How does a small protein grip a surface with few polar side chains to pair with? This site on limonene-1,2-epoxide hydrolase from Polymorphobacter fuscus is mostly alanines, prolines, methionines and aromatic rings, with glutamates on its loops. A partner has to work largely with nonpolar shapes and exposed backbone.

Target sequence: MESPVTPLAIVTDFCAAWDRLDWDAIHAHLAENLLYHNVPMAPVAGLAAFKAFYAAFPVTEAAFEIHHIAANGPVVMTERTDRFRLGETTIVIRVMGVFEIGNGKIAVWRDYFDLAEFSRQMPTELA

The starting design, a 63-residue minibinder: MTEKERLLKQFKEIMSQFPGVSKKFLLKSLNNFFRRNGMEPVDESVDVSGMTFDEIVEWMAKQ

Co-folded model of the target and the binder:
């Protein structure tokens, strides 16, 4: 029997899956009852809703750069810079994230960031 | 309610959190949503500049 994967390794591998934009791997790290919360916005409940969210948010490239990571039992906290390509637009978000691991999967994913910093990068009619 | 109608309702609920995004971005978002849900996308070069959000979604529903 192989050694179990740690919460820290789960989150590290999850971020690496985003760097590859490997949706199968991304989804495989997520619990069916996932609570995904970009804290300035409405929470997204369930893996199916997570998939729908990212279907509506047309990411073509991504990079999750971890600056610092720490684990306290099943809870993992990250300081990251996340980069997303959305068609012709690139969005760069400085994020503090919290991950709660249950049964070897991410059950809760909360990201804290500056909403104004995010919003001014989105394409608008006035841009 | 048809599956297409259900998907469009879900898409509208998601996008309600991003008011003010450009119509060009909205069209790309809706096409990606359709593609990921097994539906045929429309030509993104179609000029939607004279259409409202609801008109764009309704037009795509007819394709």
């Amino acid at each position: 029997m192989e050694s179990p994967v740690t919460p820290l390794a789960i989150v590290t591998d999850f971020c690496a899956a985003w760097d590859r934009l490997d949706w199968d791997a991304i989804h495989a790290h997520l619990a069916e009852n996932l609570l995904y919360h970009n804290v300035p916005m409405a929470p997204v409940a369930g893996l199916a809703a997570f998939k729908a969210f990212y279907a509506a948010f047309p990411v073509t490239e991504a990079a999750f750069e971890i600056h610092h990571i720490a684990a306290n039992g099943p809870v993992v906290m990250t300081e990251r810079t996340d980069r997303f390509r959305l068609g012709e637009t690139t969005i760069v978000i400085r994020v503090m994230g919290v991950f709660e691991i249950g049964n070897g999967k991410i059950a809760v994913w909360r990201d804290y960031f500056d909403l104004a910093e995010f919003s001014r990068q989105m394409p608008t009619e006035l841009a | 309610m048809t599956e297409k109608e259900r998907l469009l309702k879900q898409f509208k609920e998601i996008m309600s959190q991003f008011p003010g995004v450009s119509k060009k971005f909205l069209l790309k978002s809706l096409n990606n949503f359709f593609r990921r849900n097994g539906m045929e996308p429309v030509d993104e070069s179609v000029d939607v500049s004279g259409m409202t959000f609801d008109e764009i979604v309704e037009w795509m529903a007819k394709q």

All structures and binding effects here are computed predictions, not experimental results. Each trial mutates the current lead, the best binder so far, and is compared with it.

## Trial 1: Position 22

Q: What does Ser22 to Thr do in the binder's loop?

A: It scores above the starting design and becomes the current lead. Both residues form a backbone hydrogen bond with target Pro123 and touch Thr124, but threonine also packs against Pro123 and Glu125. Its extra methyl group plausibly improves the fit, although binder Lys23 stops packing against Glu125.

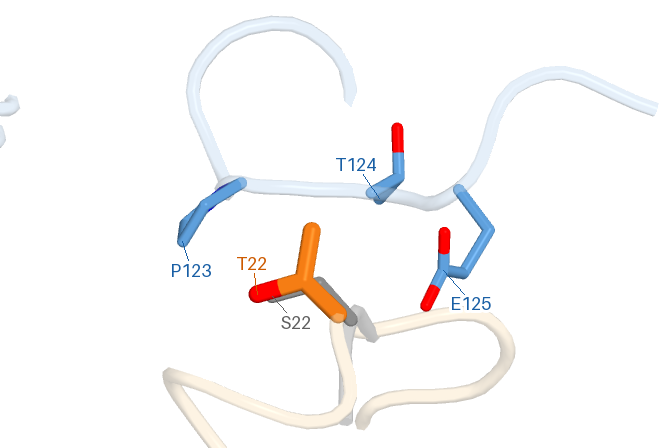
Ser22 to Thr beside target Pro123, Thr124 and Glu125, with the old side chain gray, the new one orange and the target's residues blue. Only one of the repeated predictions is pictured each time, with dashes for its possible hydrogen bonds; only those that persist from model to model count as bonds in the text.

## Trial 2: Position 21

Q: How does Val21 to Leu fare next door?

A: The predicted effect is positive, so the mutation stays. Valine only grazes the target loop, whereas the longer leucine settles against Met122 and Pro123, both good nonpolar partners. Nearby changes may contribute, including a new salt bridge from binder Lys23 to target Glu125.

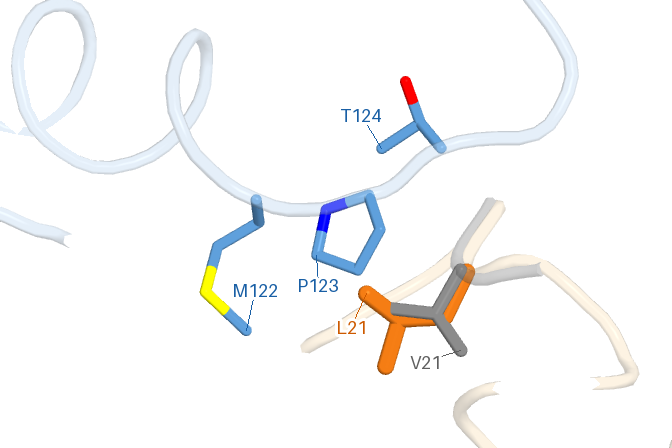
Val21 to Leu near target Met122, Pro123 and Thr124.

## Trial 3: Positions 2, 28 and 34

Q: What comes of Thr2 to Ser, Lys28 to Glu and Phe34 to Met?

A: The trio ranks higher and is carried forward. Positions 2 and 34 make no lasting target contact before or after. Position 28 gives up its packing on target Pro58, and the binder's Lys23 salt bridge disappears. The contacts do not explain this gain.

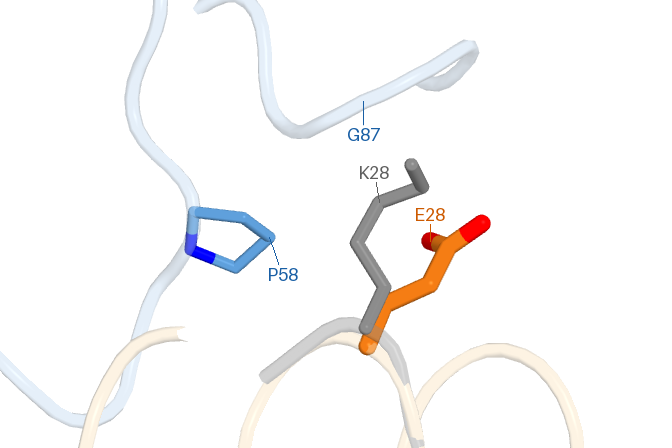
Lys28 to Glu with target Pro58 and Gly87.

## Trial 4: Positions 15, 36, 39 and 60

Q: What about Met15 to Gln, Arg36 to Lys, Met39 to Leu and Met60 to Tyr?

A: This set ranks better and becomes the current lead. Position 15 trades packing on target Phe57 for a hydrogen bond to the Ala56 backbone, while binder Ser29 loses its own bond there. Lys36 rests on target Ala55 as arginine did, and positions 39 and 60 have no persistent contact. Glutamine's amide suits exposed backbone, but no single mutation can take the credit.

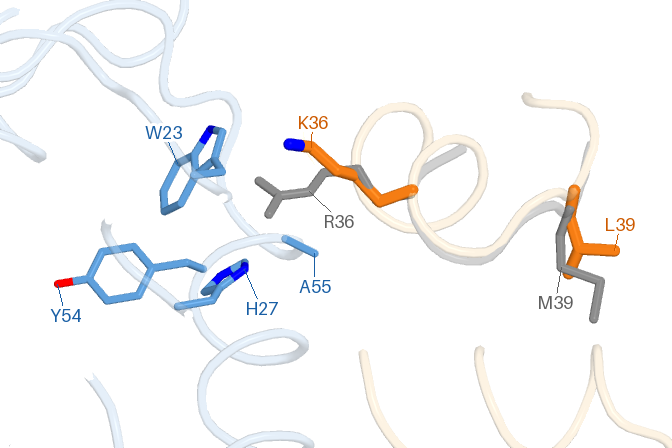
Arg36 to Lys and Met39 to Leu with target Trp23, His27, Tyr54 and Ala55.

## Trial 5: Position 33

Q: What is the effect of Phe33 to Ile?

A: It scores far below the current lead. Phenylalanine covers target Ala52, Ala55 and Ala56 and makes a backbone hydrogen bond with Ala55. Isoleucine loses both Ala52 and that bond. Alanines offer a low surface, which a broad ring probably covers better than a short, branched chain.

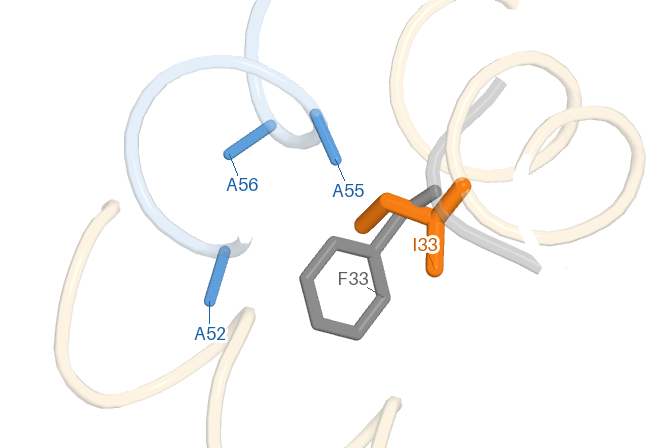
Phe33 to Ile against target Ala52, Ala55 and Ala56.

## Trial 6: Positions 20, 21, 22 and 25

Q: How do Gly20 to Asn, Leu21 to Trp, Thr22 to Glu and Phe25 to Ile fare?

A: Together they rank lower. Positions 20 and 22 keep their backbone bonds, and Trp21 reaches target Phe57 and Leu86. But Ile25 retains only Leu86 and Pro123, dropping the ring's contacts with Phe57, Pro58 and Met122. Binder Lys24 also loses its salt bridge to target Glu88. Shrinking position 25 is one possible cause.

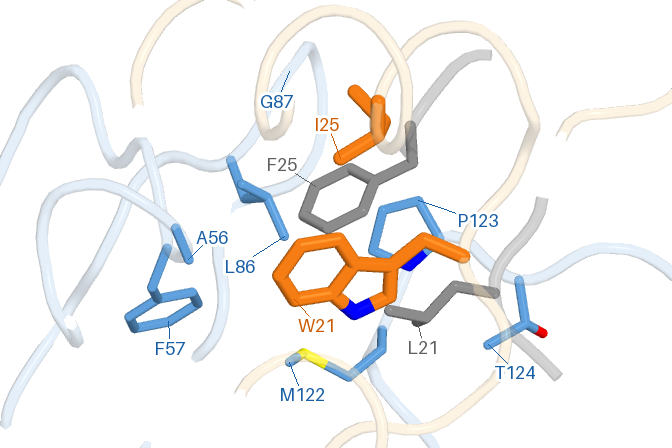
Leu21 to Trp and Phe25 to Ile among target Phe57, Leu86, Met122 and Pro123.

## Trial 7: Position 18

Q: What happens with Phe18 to Gly?

A: The predicted effect is strongly negative, and no reliable bound arrangement emerges. The original ring nestles among target Met41, Phe53, Phe57 and Phe118. Glycine has no side chain to fill that space, which suggests the ring is an anchor.

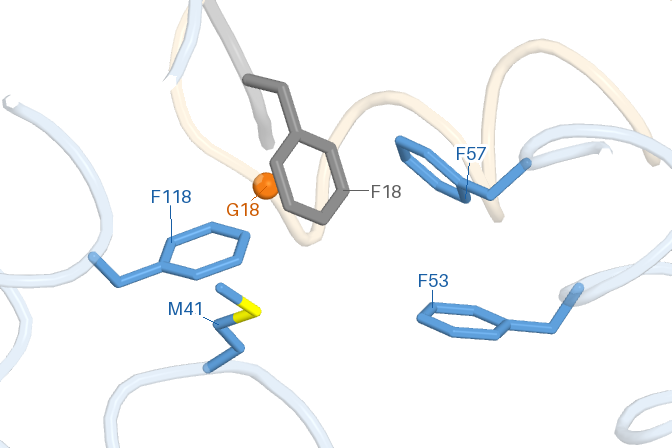
Phe18 to Gly with target Met41, Phe53, Phe57 and Phe118.

## Trial 8: Position 10

Q: Does Gln10 to Asn make a difference?

A: It ranks about level, and the current lead stands. Either amide only brushes target Ala52, so shortening the chain probably has little to disturb.

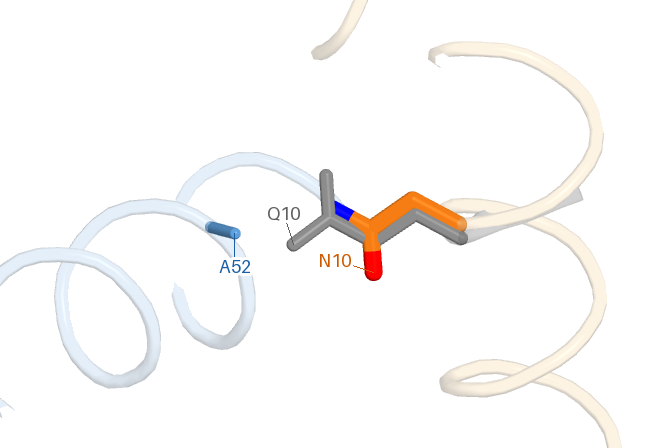
Gln10 to Asn beside target Ala52.

## Trial 9: Positions 10, 20, 21 and 22

Q: What follows from Gln10 to Glu, Gly20 to Asn, Leu21 to Ile and Thr22 to Ser?

A: The variant ranks far worse. Glu10 gains packing on target Ala52, and Asn20 preserves the backbone bond to Glu125. However, Ile21 merely skims the target loop, and Ser22 packs only against Thr124. This looser fit may be the cost: isoleucine matches leucine in size but branches closer to the backbone.

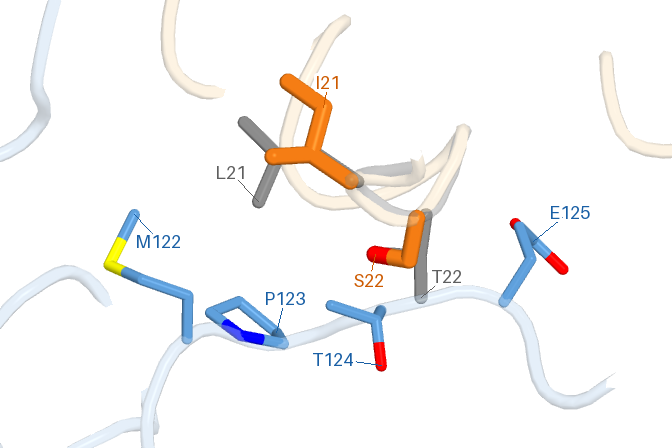
Thr22 to Ser and Leu21 to Ile along target Met122 through Glu125.

## Trial 10: Position 22

Q: Where does Thr22 to Lys rank?

A: It scores below the current lead. Lysine keeps threonine's contacts, and no salt bridge to target Glu125 appears. Elsewhere, binder Phe25 loses target Pro58 and Met122, and binder Asn32 loses its hydrogen bond to the Phe57 backbone. The long chain may shift how its neighbors sit.

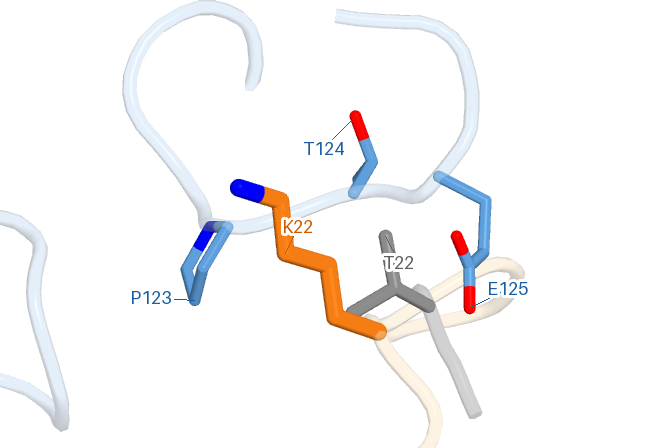
Thr22 to Lys beside target Pro123, Thr124 and Glu125.

## Trial 11: Positions 14, 17 and 18

Q: What do Ile14 to Met, Gln17 to Trp and Phe18 to Val do together?

A: They rank much lower. Met14 keeps isoleucine's partners, target Ala52, Phe53 and Ala56. Val18 reaches only Phe118 and Met122, while Trp17 takes over Met41 and Phe57 but gives up glutamine's hydrogen bond to the Ala42 backbone. Here, a neighboring ring apparently cannot make up for the missing one.

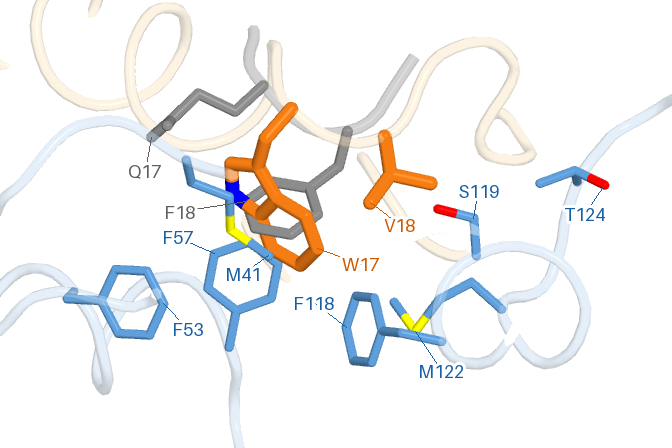
Phe18 to Val and Gln17 to Trp near target Met41, Phe53, Phe57 and Phe118.

## Trial 12: Position 18

Q: And Phe18 to Leu on its own?

A: The predicted effect is large and negative. Leucine holds on to target Phe57 and Phe118 but misses Met41 and Phe53, and binder Asn32 and Phe33 each lose a hydrogen bond. Being hydrophobic seems insufficient; the ring's size and flat shape probably matter.

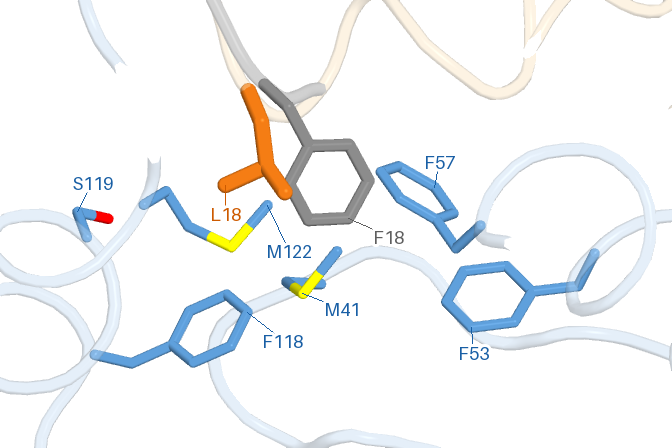
Phe18 to Leu among target Met41, Phe53, Phe57 and Phe118.

## Trial 13: Positions 15, 24, 28 and 29

Q: How do Gln15 to Trp, Lys24 to Phe, Glu28 to Ile and Ser29 to Ala perform?

A: They score well below the current lead, with no dependable docking geometry. Glu28 and Ser29 have little contact to lose, but Gln15 bonds to the target's Ala56 backbone and Lys24 pairs with Glu88. Replacing these polar links with bulky rings may be responsible.

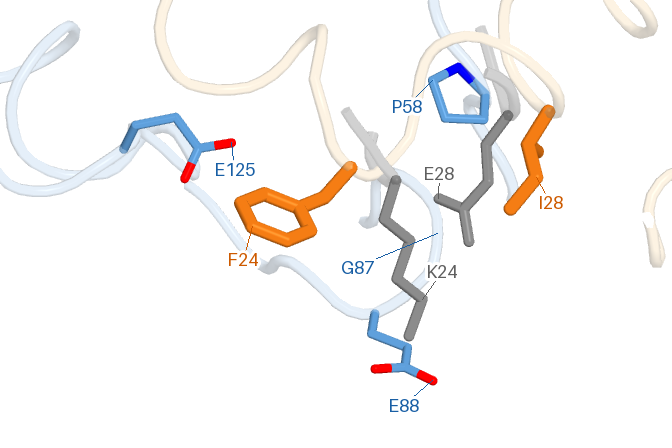
Glu28 to Ile and Lys24 to Phe, overlaid on the current lead's pose near target Pro58, Gly87 and Glu88.

## Trial 14: Positions 11, 18, 19 and 32

Q: What results from Phe11 to Glu, Phe18 to Glu, Pro19 to Leu and Asn32 to Ala?

A: This combination ranks far worse and cannot be placed confidently on the target. Charges replace the rings facing target Ala56 and the aromatic cluster, where burying a carboxylate should be costly. Alanine also lacks the amide through which Asn32 bonds to the target's Ala55 and Phe57 backbone. Their separate effects are unknown.

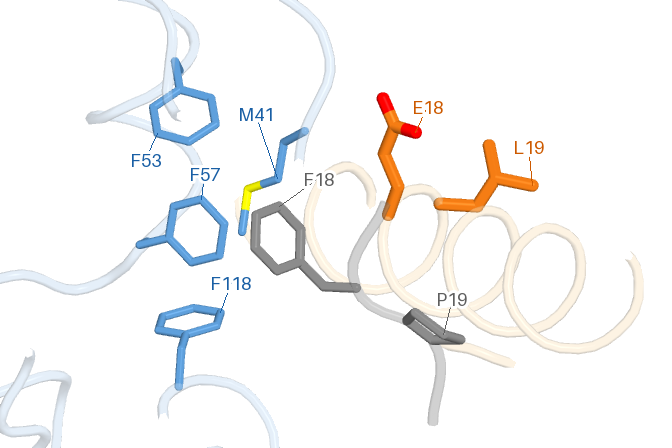
Phe18 to Glu and Pro19 to Leu, overlaid on the current lead's pose near target Met41, Phe53, Phe57 and Phe118.

## Trial 15: Positions 10, 17, 19 and 29

Q: What about Gln10 to Arg, Gln17 to Arg, Pro19 to Ala and Ser29 to Arg?

A: The design ranks much lower, and its position on the target is uncertain. Of the original residues, only Gln17 makes firm contact, with the target's Ala42 backbone. Three long, charged chains may be hard to accommodate, particularly where the small Ser29 lies beside target Ala55 through Pro58.

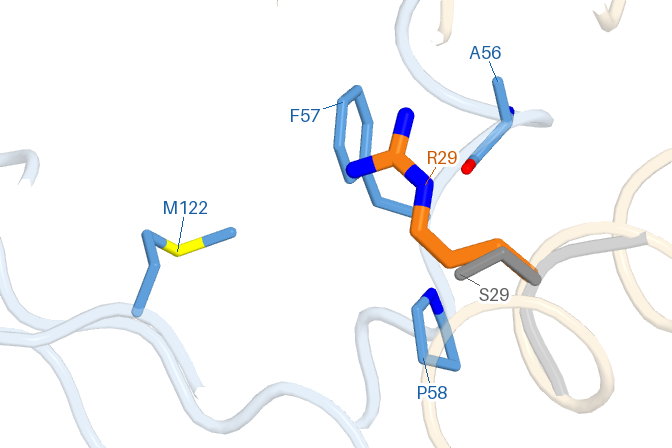
Ser29 to Arg, overlaid on the current lead's pose near target Ala56, Phe57, Pro58 and Met122.

## Trial 16: Positions 15, 21, 22 and 28

Q: What happens when Gln15 to Met, Leu21 to Val, Thr22 to Ser and Glu28 to Lys restore starting residues?

A: The variant scores far below the current lead. Met15 swaps the bond to target Ala56 for packing on Phe57, while Val21 and Ser22 both stop packing against Pro123. Binder Gly20, Lys24 and Asn32 each lose a polar link too. This fits the earlier gains at positions 21 and 22, without isolating them.

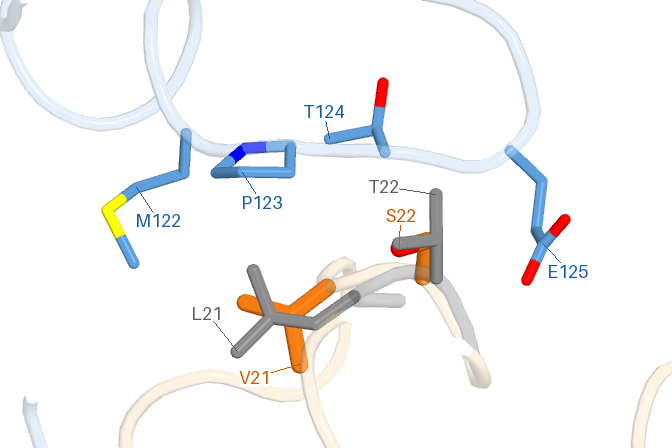
Thr22 to Ser and Leu21 to Val along target Met122 through Glu125.

## What this target wants

The best design comes from trial 4 and carries every mutation from the first four trials. It ranks far better than the start, with a confidently predicted interface.

Final sequence: MSEKERLLKQFKEIQSQFPGLTKKFLLESLNNFMRKNGLEPVDESVDVSGMTFDEIVEWYAKQ

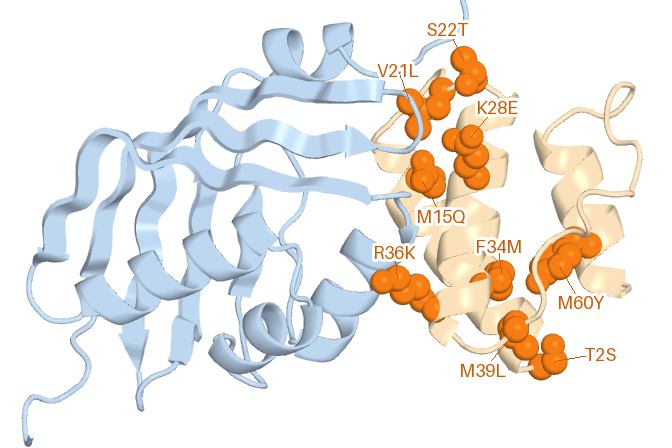
The final complex, with the target pale blue, the binder pale orange and side chains that differ from the start as orange spheres.

The predictions favor phenylalanine at binder position 18, in the target's aromatic cluster, and at 33, over its alanines. Binder Phe11, Ile14 and Phe25 extend this nonpolar surface, though none is tested alone. Along the target loop around Pro123, they favor leucine at binder position 21 and the compact threonine at 22.

The favored design also uses the amides of Gln15, Gln17 and Asn32 to bond with target backbone, and Lys24 to pair with target Glu88. Evidence for these comes only from modelled contacts and combined mutations.

The predictions argue against shrinking the interface rings, placing lysine at position 22, and making grouped changes that put charges against nonpolar patches or replace polar links with hydrophobic bulk.